# Editing a nanobody against a hemerythrin-like protein

The target is a hemerythrin-like domain-containing protein from Pseudomonadota.

Target sequence: MLSYDELHAQNDHITELTNTLRLLLTDRLLCDSHITAELFCRYVDAVKEHLEITDKKLYTQMLTSADQQVTTVANRFMGGSKEIKRIFNDFVKKWCNMKKQQLMVADYEEFARITDGMFDMVLDRIQDEVEHLYPMLRKVRGDDKYAA

Starting nanobody, numbered sequentially along the chain: QVQLVESGGGLVQAGGSLRLSCAVSGRISSDSVIGWFRQAPGKEREFVATIVVRNDFALYADSVKGRFTISRDTAKNMVFLQMNSLKIEDTALYYCAVIPRRYGVMILSSESYPYWGQGTQVTVSS

This is the structural model for those sequences.
Amino acid sequence: MLSYDELHAQNDHITELTNTLRLLLTDRLLCDSHITAELFCRYVDAVKEHLEITDKKLYTQMLTSADQQVTTVANRFMGGSKEIKRIFNDFVKKWCNMKKQQLMVADYEEFARITDGMFDMVLDRIQDEVEHLYPMLRKVRGDDKYAA
Amino acid sequence: QVQLVESGGGLVQAGGSLRLSCAVSGRISSDSVIGWFRQAPGKEREFVATIVVRNDFALYADSVKGRFTISRDTAKNMVFLQMNSLKIEDTALYYCAVIPRRYGVMILSSESYPYWGQGTQVTVSS
Repeated sequence: MLSYDELHAQNDHITELTNTLRLLLTDRLLCDSHITAELFCRYVDAVKEHLEITDKKLYTQMLTSADQQVTTVANRFMGGSKEIKRIFNDFVKKWCNMKKQQLMVADYEEFARITDGMFDMVLDRIQDEVEHLYPMLRKVRGDDKYAA
Repeated sequence: QVQLVESGGGLVQAGGSLRLSCAVSGRISSDSVIGWFRQAPGKEREFVATIVVRNDFALYADSVKGRFTISRDTAKNMVFLQMNSLKIEDTALYYCAVIPRRYGVMILSSESYPYWGQGTQVTVSS
């Protein structure tokens, strides 16, 4: 059973990588560096792994709930997981060589704009999980029923 | 309680351009997402483009990337779809749609949008 501490640790890790990558990508020379490409690949893996673990471990117990509020939220977040995975796969095809840990940035301005939007989408997803998903998970597990 | 009115459709020759507009009335917030979808005769409704209100992040269907651009005029609550290099395959009824308060990401799927306009017809001739 996936713990809330583990979920928050994944979210903190993704957030830290995001904040670091935003700084590195503001400078074309840093954007072209090997370390930036390596960190970007770690970011992609961290996001994909988070989505895969939550898909495998969270929604099954929520979808069997008698509470329609819980099942509605679970279905919404499952659908969103599929969308993020599609968006990430399309991004990786265009801008990354994950085997070689290289970024293929032919158009820096386009890359910077698209990555900034993708970063925001992932951070928004993490916030949505904390605000909407985890409370429903706590309800199903019987955890923290009296939290203020 | 969001209302949408599309305009700007019409008949255009292949290779031409057309600009669709969507007037949005009602509550829109930074959590909102506005999208364009289309439906050709005998086909299912398909995603075309979407824009996230908070930061104008835009996503496009593969079939329109590089040819279509979604944009907003925040002062007038207007959303636009600039369609360039039009093809016969772009012929469809084009709909504007809104998610007033998004969470959980599902912005590429028509089922996520509770509010729709009536549509504006785009016809591309050879």

All structures and binding effects described here are predicted by computation rather than measured at the bench.

## 1. p.Arg102Ser

The CDR3 edit p.Arg102Ser is likely a setback. The binder's Arg102 forms salt bridges with target Asp124 and Asp128, whereas the short, neutral serine only grazes Asp128. Giving up that charge pairing with nothing in return probably explains the drop. The starting nanobody remains the incumbent, the best design so far.

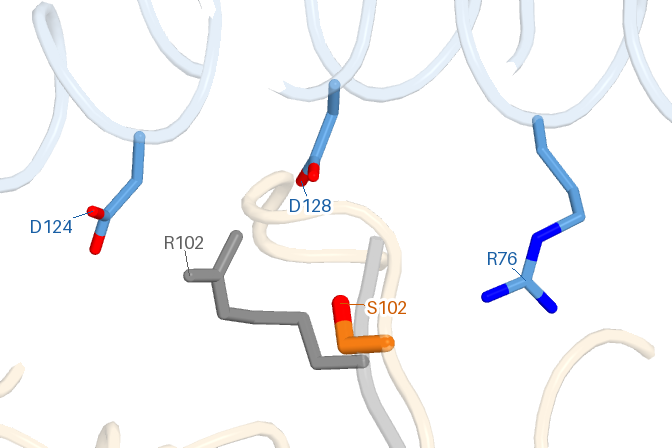
p.Arg102Ser beside target Arg76, Asp124 and Asp128, with the old side chain gray, the new one orange and target residues blue. These views use one predicted model apiece and draw its polar contacts as dashes; the discussion ignores those that don't recur across predictions.

## 2. p.Arg54Lys/p.Leu108Phe

Once p.Arg54Lys/p.Leu108Phe is in the sequence, affinity is predicted to be higher. In CDR2, Lys54 preserves the salt bridge to target Asp124. In CDR3, Phe108 keeps leucine's backbone hydrogen bond to target Glu83 and its packing against Glu83 and Arg86, and also reaches Ile87. The ring's wider nonpolar coverage is a plausible cause, though the edits are not separated. Both carry forward.

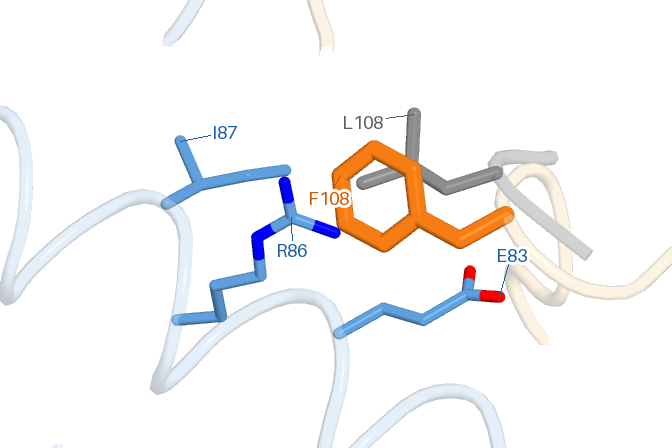
p.Leu108Phe with target Glu83, Arg86 and Ile87.

## 3. p.Ser30Asp/p.Tyr103Leu/p.Ile107Phe

In this binder, p.Ser30Asp/p.Tyr103Leu/p.Ile107Phe boosts predicted binding. CDR1 position 30 has no stable target contact before or after. In CDR3, Leu103 retains tyrosine's contacts with target Arg76, Phe77 and His132, but not Asp128. The binder's Phe107 keeps a backbone hydrogen bond to target Glu83 and adds packing against Ile87 and Met121, while binder Met106 loses its backbone bond to Glu83.

The extra hydrophobic contact may help, but no single edit can take the credit. This variant becomes the incumbent.

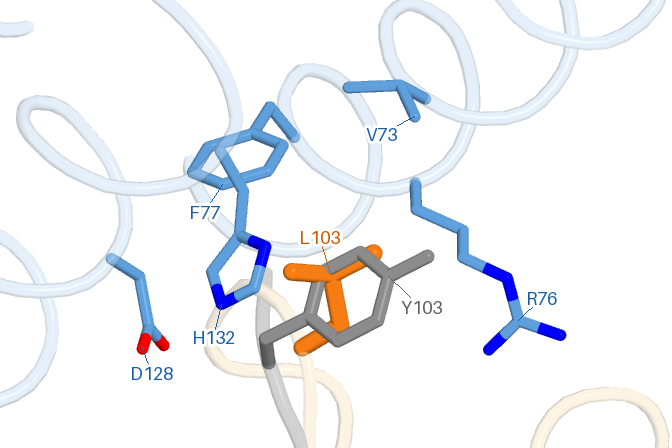
p.Tyr103Leu among target Arg76, Phe77, Asp128 and His132.

## 4. p.Ser109Asp

The model suggests that p.Ser109Asp leaves affinity for the target far lower than before. Ser109 in CDR3 only brushes target Glu83; aspartate instead forms a salt bridge with target Arg76, and the pose shifts.

The binder's Lys54 trades target Asp124 for Asp116 and lands near the like-charged Arg22. Binder Asn55 loses its hydrogen bond to target Asp120 and rests against Arg113. The new charge pair apparently comes at the cost of displacing CDR2, and the edit is dropped.

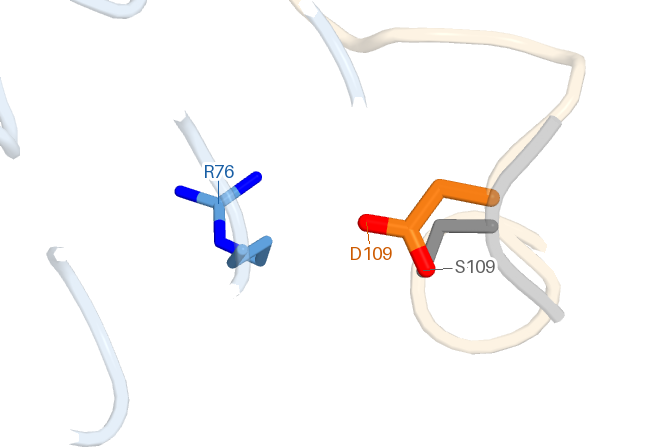
p.Ser109Asp near target Arg76, with the old binder laid onto the new pose.

## 5. p.Leu103Ile/p.Phe108Glu

The pair p.Leu103Ile/p.Phe108Glu is likely a step back. The binder's Ile103 still meets target Phe77 and His132 but loses Arg76. Binder Glu108 forms a salt bridge with target Arg86, yet both it and its neighbor Phe107 lose target Ile87. The charge pair may not repay the lost packing. The incumbent stands.

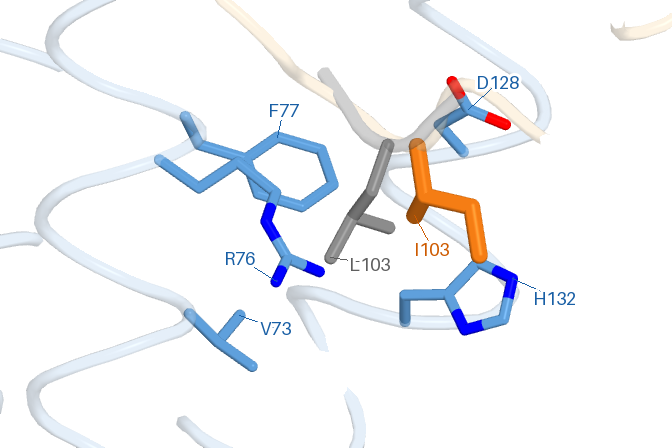
p.Leu103Ile with target Arg76, Phe77 and His132.

## 6. p.Phe57Trp

With p.Phe57Trp in the sequence, affinity is expected to be about unchanged. Phe57 in CDR2 lies against target Gly117 and Met118. Tryptophan keeps these, reaches Met121 and hydrogen-bonds to the target backbone at Ile114. Binder Gly104 and Ser109 also gain backbone bonds to target Arg125 and Glu83, respectively. The added contacts do not explain the flat result, and Phe57 stays.

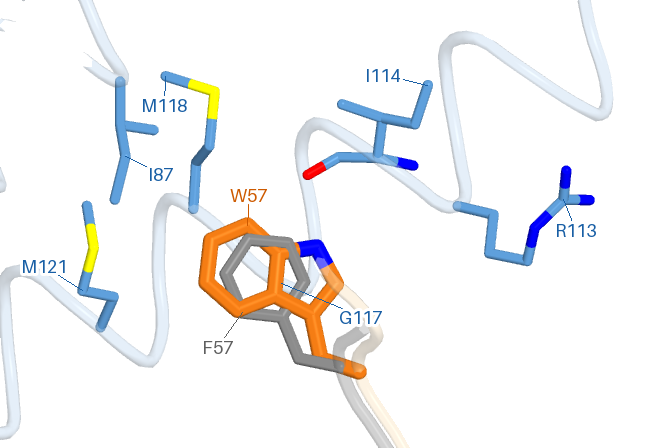
p.Phe57Trp beside target Ile114, Gly117, Met118 and Met121.

## 7. p.Leu103Phe/p.Phe107Ile/p.Phe108Leu

In this binder, p.Leu103Phe/p.Phe107Ile/p.Phe108Leu reduces modelled binding. The binder's Phe103 keeps leucine's packing and adds a backbone hydrogen bond to target Arg76. Returning positions 107 and 108 to their starting residues preserves their backbone bonds to target Glu83, but both lose Ile87, and position 107 also loses Met121. Thinner coverage of this hydrophobic target patch could outweigh the new bond. None of the edits is kept.

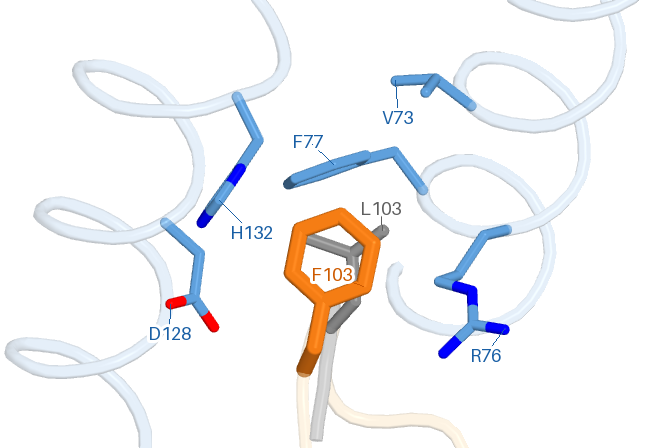
p.Leu103Phe among target Arg76, Phe77 and His132.

## 8. p.Phe57Tyr/p.Leu59Met/p.Leu103Asp

The model suggests that p.Phe57Tyr/p.Leu59Met/p.Leu103Asp leaves affinity lower than before. In CDR2, Tyr57 exchanges target Met118 for Ile114, and Met59 meets target Ile87 as leucine does. The binder's Asp103 gains a salt bridge to target Arg76 and a hydrogen bond to His132, but leaves Phe77 and sits near the negative Asp128.

Binder Val105 also loses target Ile84 and Met121, and binder Phe107 loses Ile87. Repulsion and poorer packing may both contribute. The incumbent is unchanged.

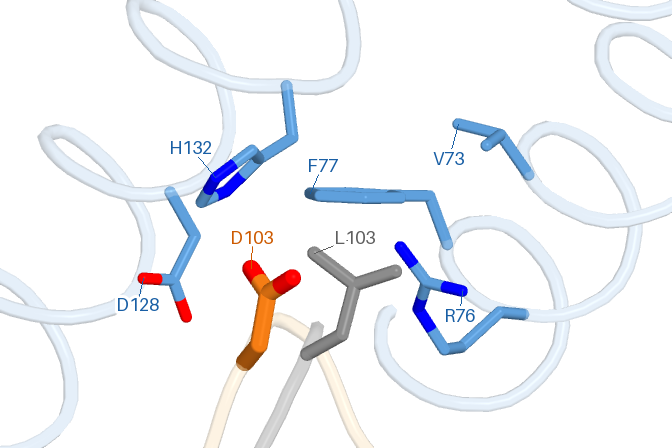
p.Leu103Asp with target Arg76, Phe77, Asp128 and His132.

## 9. p.Phe57Tyr

Alone, p.Phe57Tyr is likely a wash. Tyrosine retains phenylalanine's contacts with target Gly117 and Met118 and adds Met121. This surface seems to accept different aromatic rings, perhaps because glycine leaves room on the helix. The result points toward the other edits as the trouble in variant 8. The binder keeps Phe57.

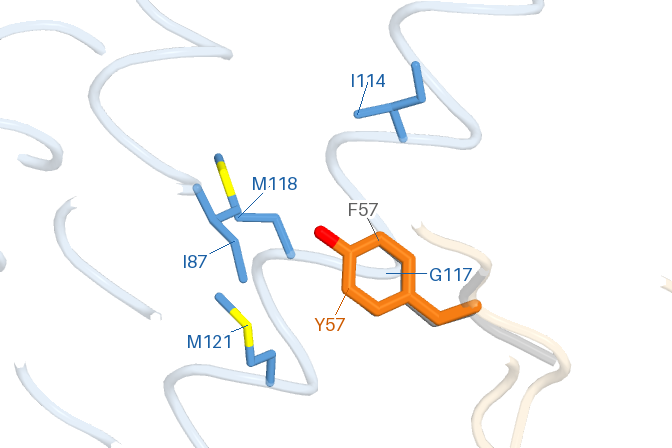
p.Phe57Tyr beside target Gly117, Met118 and Met121.

## 10. p.Asp30Ser/p.Met106Ile/p.Phe108Leu

Once p.Asp30Ser/p.Met106Ile/p.Phe108Leu is in place, predicted affinity is much lower. Binder position 30 still has no lasting contact. Met106 in CDR3 spans target Arg76, Gly79 and Glu83, whereas the shorter, branched isoleucine meets only Glu83, albeit with a backbone hydrogen bond. Binder Leu108 loses target Ile87, and binder Phe107 loses Ile87 and Met121. Packing lost along the loop is the probable cost, and the edits are discarded.

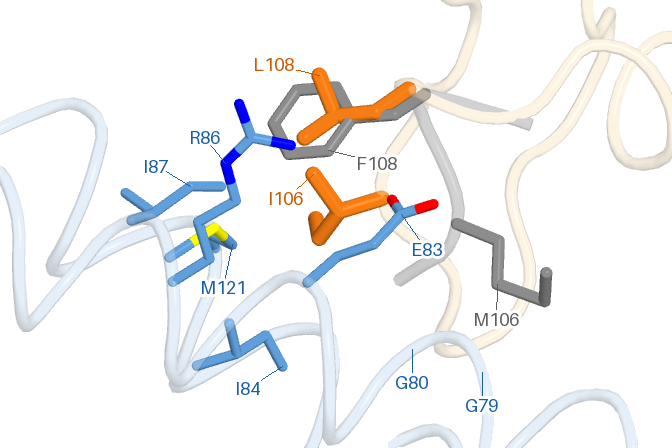
p.Met106Ile/p.Phe108Leu with target Gly79, Glu83, Arg86 and Ile87.

## 11. p.Arg102Pro

In this binder, p.Arg102Pro boosts computed binding. Proline gives up arginine's salt bridge to target Asp124 and only skims Asp128. Nearby, binder Gly104 gains a backbone hydrogen bond to target Arg125, although binder Phe107 loses Ile87 and Met121.

Serine also removes the charge in variant 1 and fares worse, so proline's ring may help by holding CDR3 in a favorable shape. That remains an inference, since the surrounding sequences differ. Pro102 joins the incumbent.

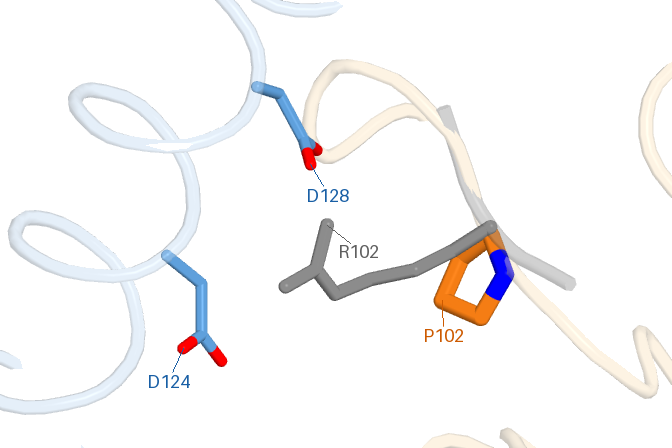
p.Arg102Pro near target Asp124 and Asp128.

## 12. p.Leu103Glu/p.Val105Tyr/p.Phe107Arg

The model puts affinity lower after p.Leu103Glu/p.Val105Tyr/p.Phe107Arg. The binder's Glu103 pairs with target Arg76 and keeps His132, but loses Phe77 and Asp128. Binder Tyr105 retains valine's contacts with target Ile84 and Met121 but not Arg125, and binder Arg107 simply keeps the backbone bond to Glu83. As in variant 8, an acid may be a poor substitute for leucine, though its effect is not isolated. The incumbent holds.

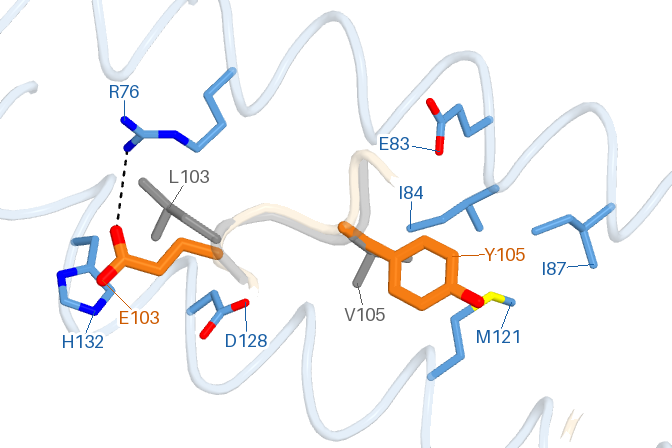
p.Leu103Glu/p.Val105Tyr among target Arg76, Ile84, Met121 and His132.

## 13. p.Leu59Phe/p.Phe107Leu/p.Phe108Tyr

The combination p.Leu59Phe/p.Phe107Leu/p.Phe108Tyr is likely a major setback. The binder's Phe59 keeps target Ile87 and adds Met121, which binder Phe57 loses. Binder Leu107 and Tyr108 preserve their backbone bonds to target Glu83, but Tyr108 loses Ile87 and binder Met106 no longer rests against Glu83. Larger rings may crowd their neighbors, though the contacts hardly explain so steep a fall. Nothing carries forward.

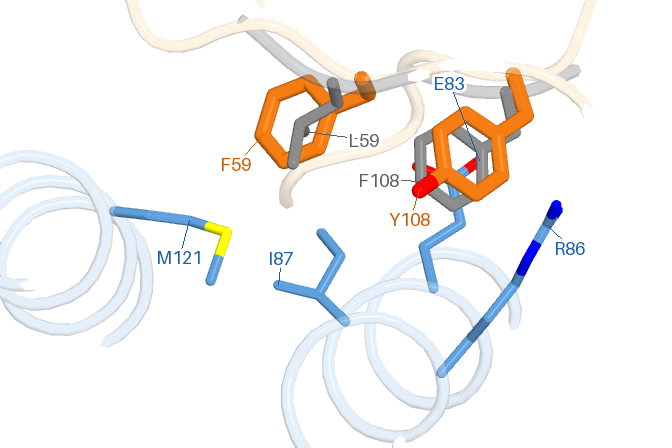
p.Leu59Phe/p.Phe108Tyr with target Glu83, Arg86, Ile87 and Met121.

## 14. p.Lys54Arg

Once p.Lys54Arg is in the sequence, predicted affinity is essentially unchanged. Arginine keeps lysine's salt bridge to target Asp124 and also reaches Asp120. Either positive side chain appears to suit this acidic patch, and the incumbent retains Lys54.

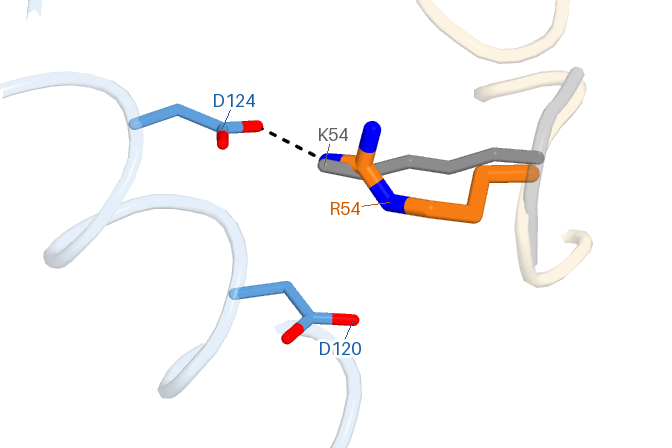
p.Lys54Arg beside target Asp120 and Asp124.

## 15. p.Gly104Phe

In this binder, p.Gly104Phe is predicted to reduce binding. Gly104 in CDR3 makes backbone hydrogen bonds to target Arg125 and Asp128. Phenylalanine exchanges them for packing against target Arg76 and Phe77. Binder Leu103 loses Phe77 and Asp128, although binder Phe107 regains target Met121. A side chain here probably keeps the backbone from approaching the helix closely. Glycine stays.

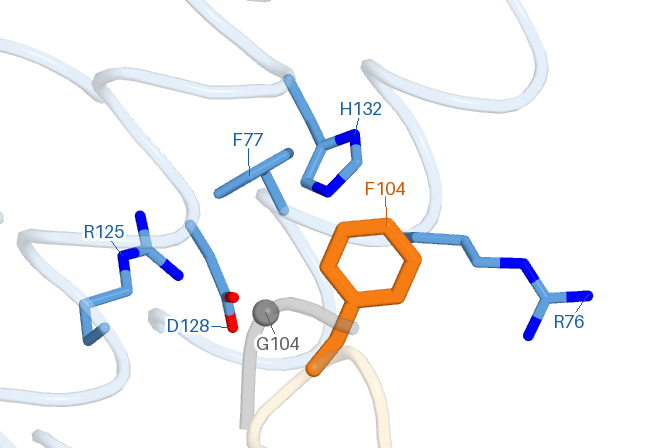
p.Gly104Phe among target Arg76, Phe77, Arg125 and Asp128.

## 16. p.Gly104Lys

The model suggests that p.Gly104Lys leaves affinity far below the incumbent's. The variant cannot be placed reliably on the target, so its contacts are unknown. Despite the acidic target residues nearby, lysine presumably does not fit where glycine's backbone bonds to Arg125 and Asp128. The edit is dropped.

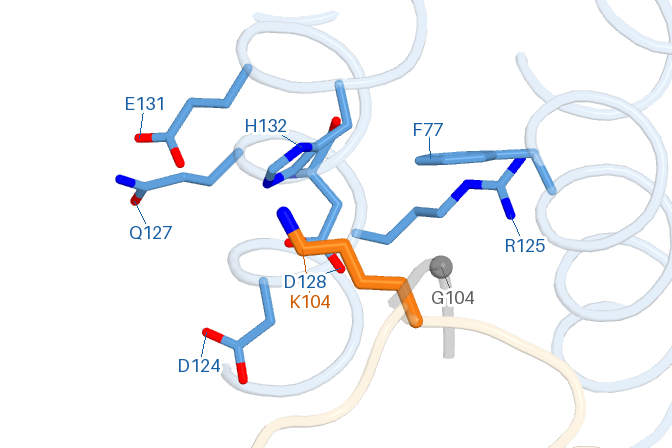
p.Gly104Lys laid onto the earlier design's pose, near target Asp124, Arg125 and Asp128.

## 17. p.Gly104Arg/p.Met106Leu/p.Phe108Leu

Together, p.Gly104Arg/p.Met106Leu/p.Phe108Leu is likely a large setback. No trustworthy bound arrangement emerges, so the fate of glycine's hydrogen bonds and of the packing by binder Met106 and Phe108 cannot be read. Replacing glycine could be enough, judging by variant 16, but the other edits may contribute. The incumbent stands.

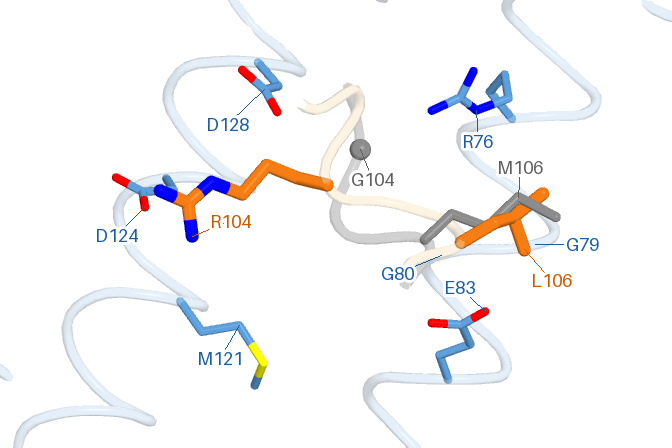
p.Gly104Arg/p.Met106Leu laid onto the earlier design's pose, with target Arg76, Glu83, Asp124 and Asp128.

## 18. p.Phe107Tyr/p.Phe108Ile/p.Ser112Tyr

With p.Phe107Tyr/p.Phe108Ile/p.Ser112Tyr in CDR3, affinity is expected to be much lower. The binder's Tyr107 gains target Met121, while Ile108 keeps target Ile87 but stops packing against Glu83 and Arg86. Binder position 112 exchanges a glancing contact with target Arg76 for equally faint ones with Asn75, Gly79 and Glu83.

Elsewhere, binder Phe57 and Met106 lose target Met121 and Arg76, respectively, and framework Lys65 loses its salt bridge to target Asp90. These scattered losses may add up. The edits are not kept.

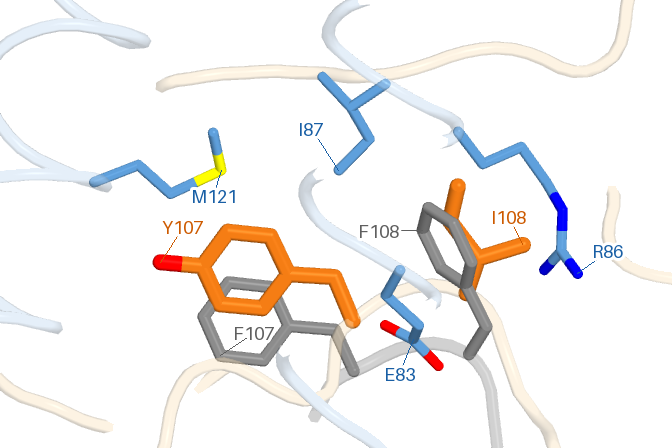
p.Phe107Tyr/p.Phe108Ile with target Glu83, Arg86, Ile87 and Met121.

## The resulting design

The best design is variant 11, predicted to bind far better than the start. It carries p.Ser30Asp/p.Arg54Lys/p.Arg102Pro/p.Tyr103Leu/p.Ile107Phe/p.Leu108Phe.

Final sequence: QVQLVESGGGLVQAGGSLRLSCAVSGRISDDSVIGWFRQAPGKEREFVATIVVKNDFALYADSVKGRFTISRDTAKNMVFLQMNSLKIEDTALYYCAVIPRPLGVMFFSSESYPYWGQGTQVTVSS

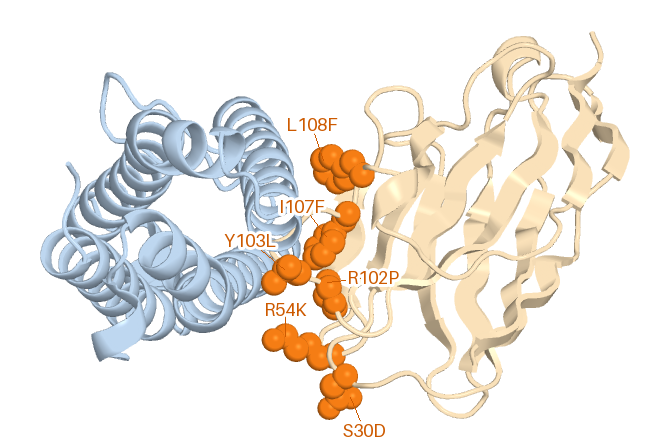
The final complex, with the target pale blue, the binder pale orange and side chains that differ from the start as orange spheres.

## What this target wants

The predictions favor a largely nonpolar CDR3 held against the target's helices by backbone hydrogen bonds, from binder Gly104 to Arg125 and Asp128, and from positions 107 and 108 to Glu83. Single edits support glycine at 104 and proline at 102, where arginine in turn beats serine.

Combined edits give less direct support to the binder's hydrophobic side chains: Leu103 against target Phe77 and His132, Val105 against Ile84 and Met121, Met106 across Gly79 and Gly80, and phenylalanines at 107 and 108, the latter reaching Ile87.

In CDR2, the predictions accept lysine or arginine at 54, facing target Asp124, and any tested aromatic at 57. Binder Asn55, Leu59 and framework Lys65 complete the interface at target Asp120, Ile87 and Asp90, respectively.

The predictions disfavor bulky residues at binder position 104, aspartate at 109, and every tested combination that replaces Phe108. They also argue against adding salt bridges at the expense of hydrophobic packing or the existing pose.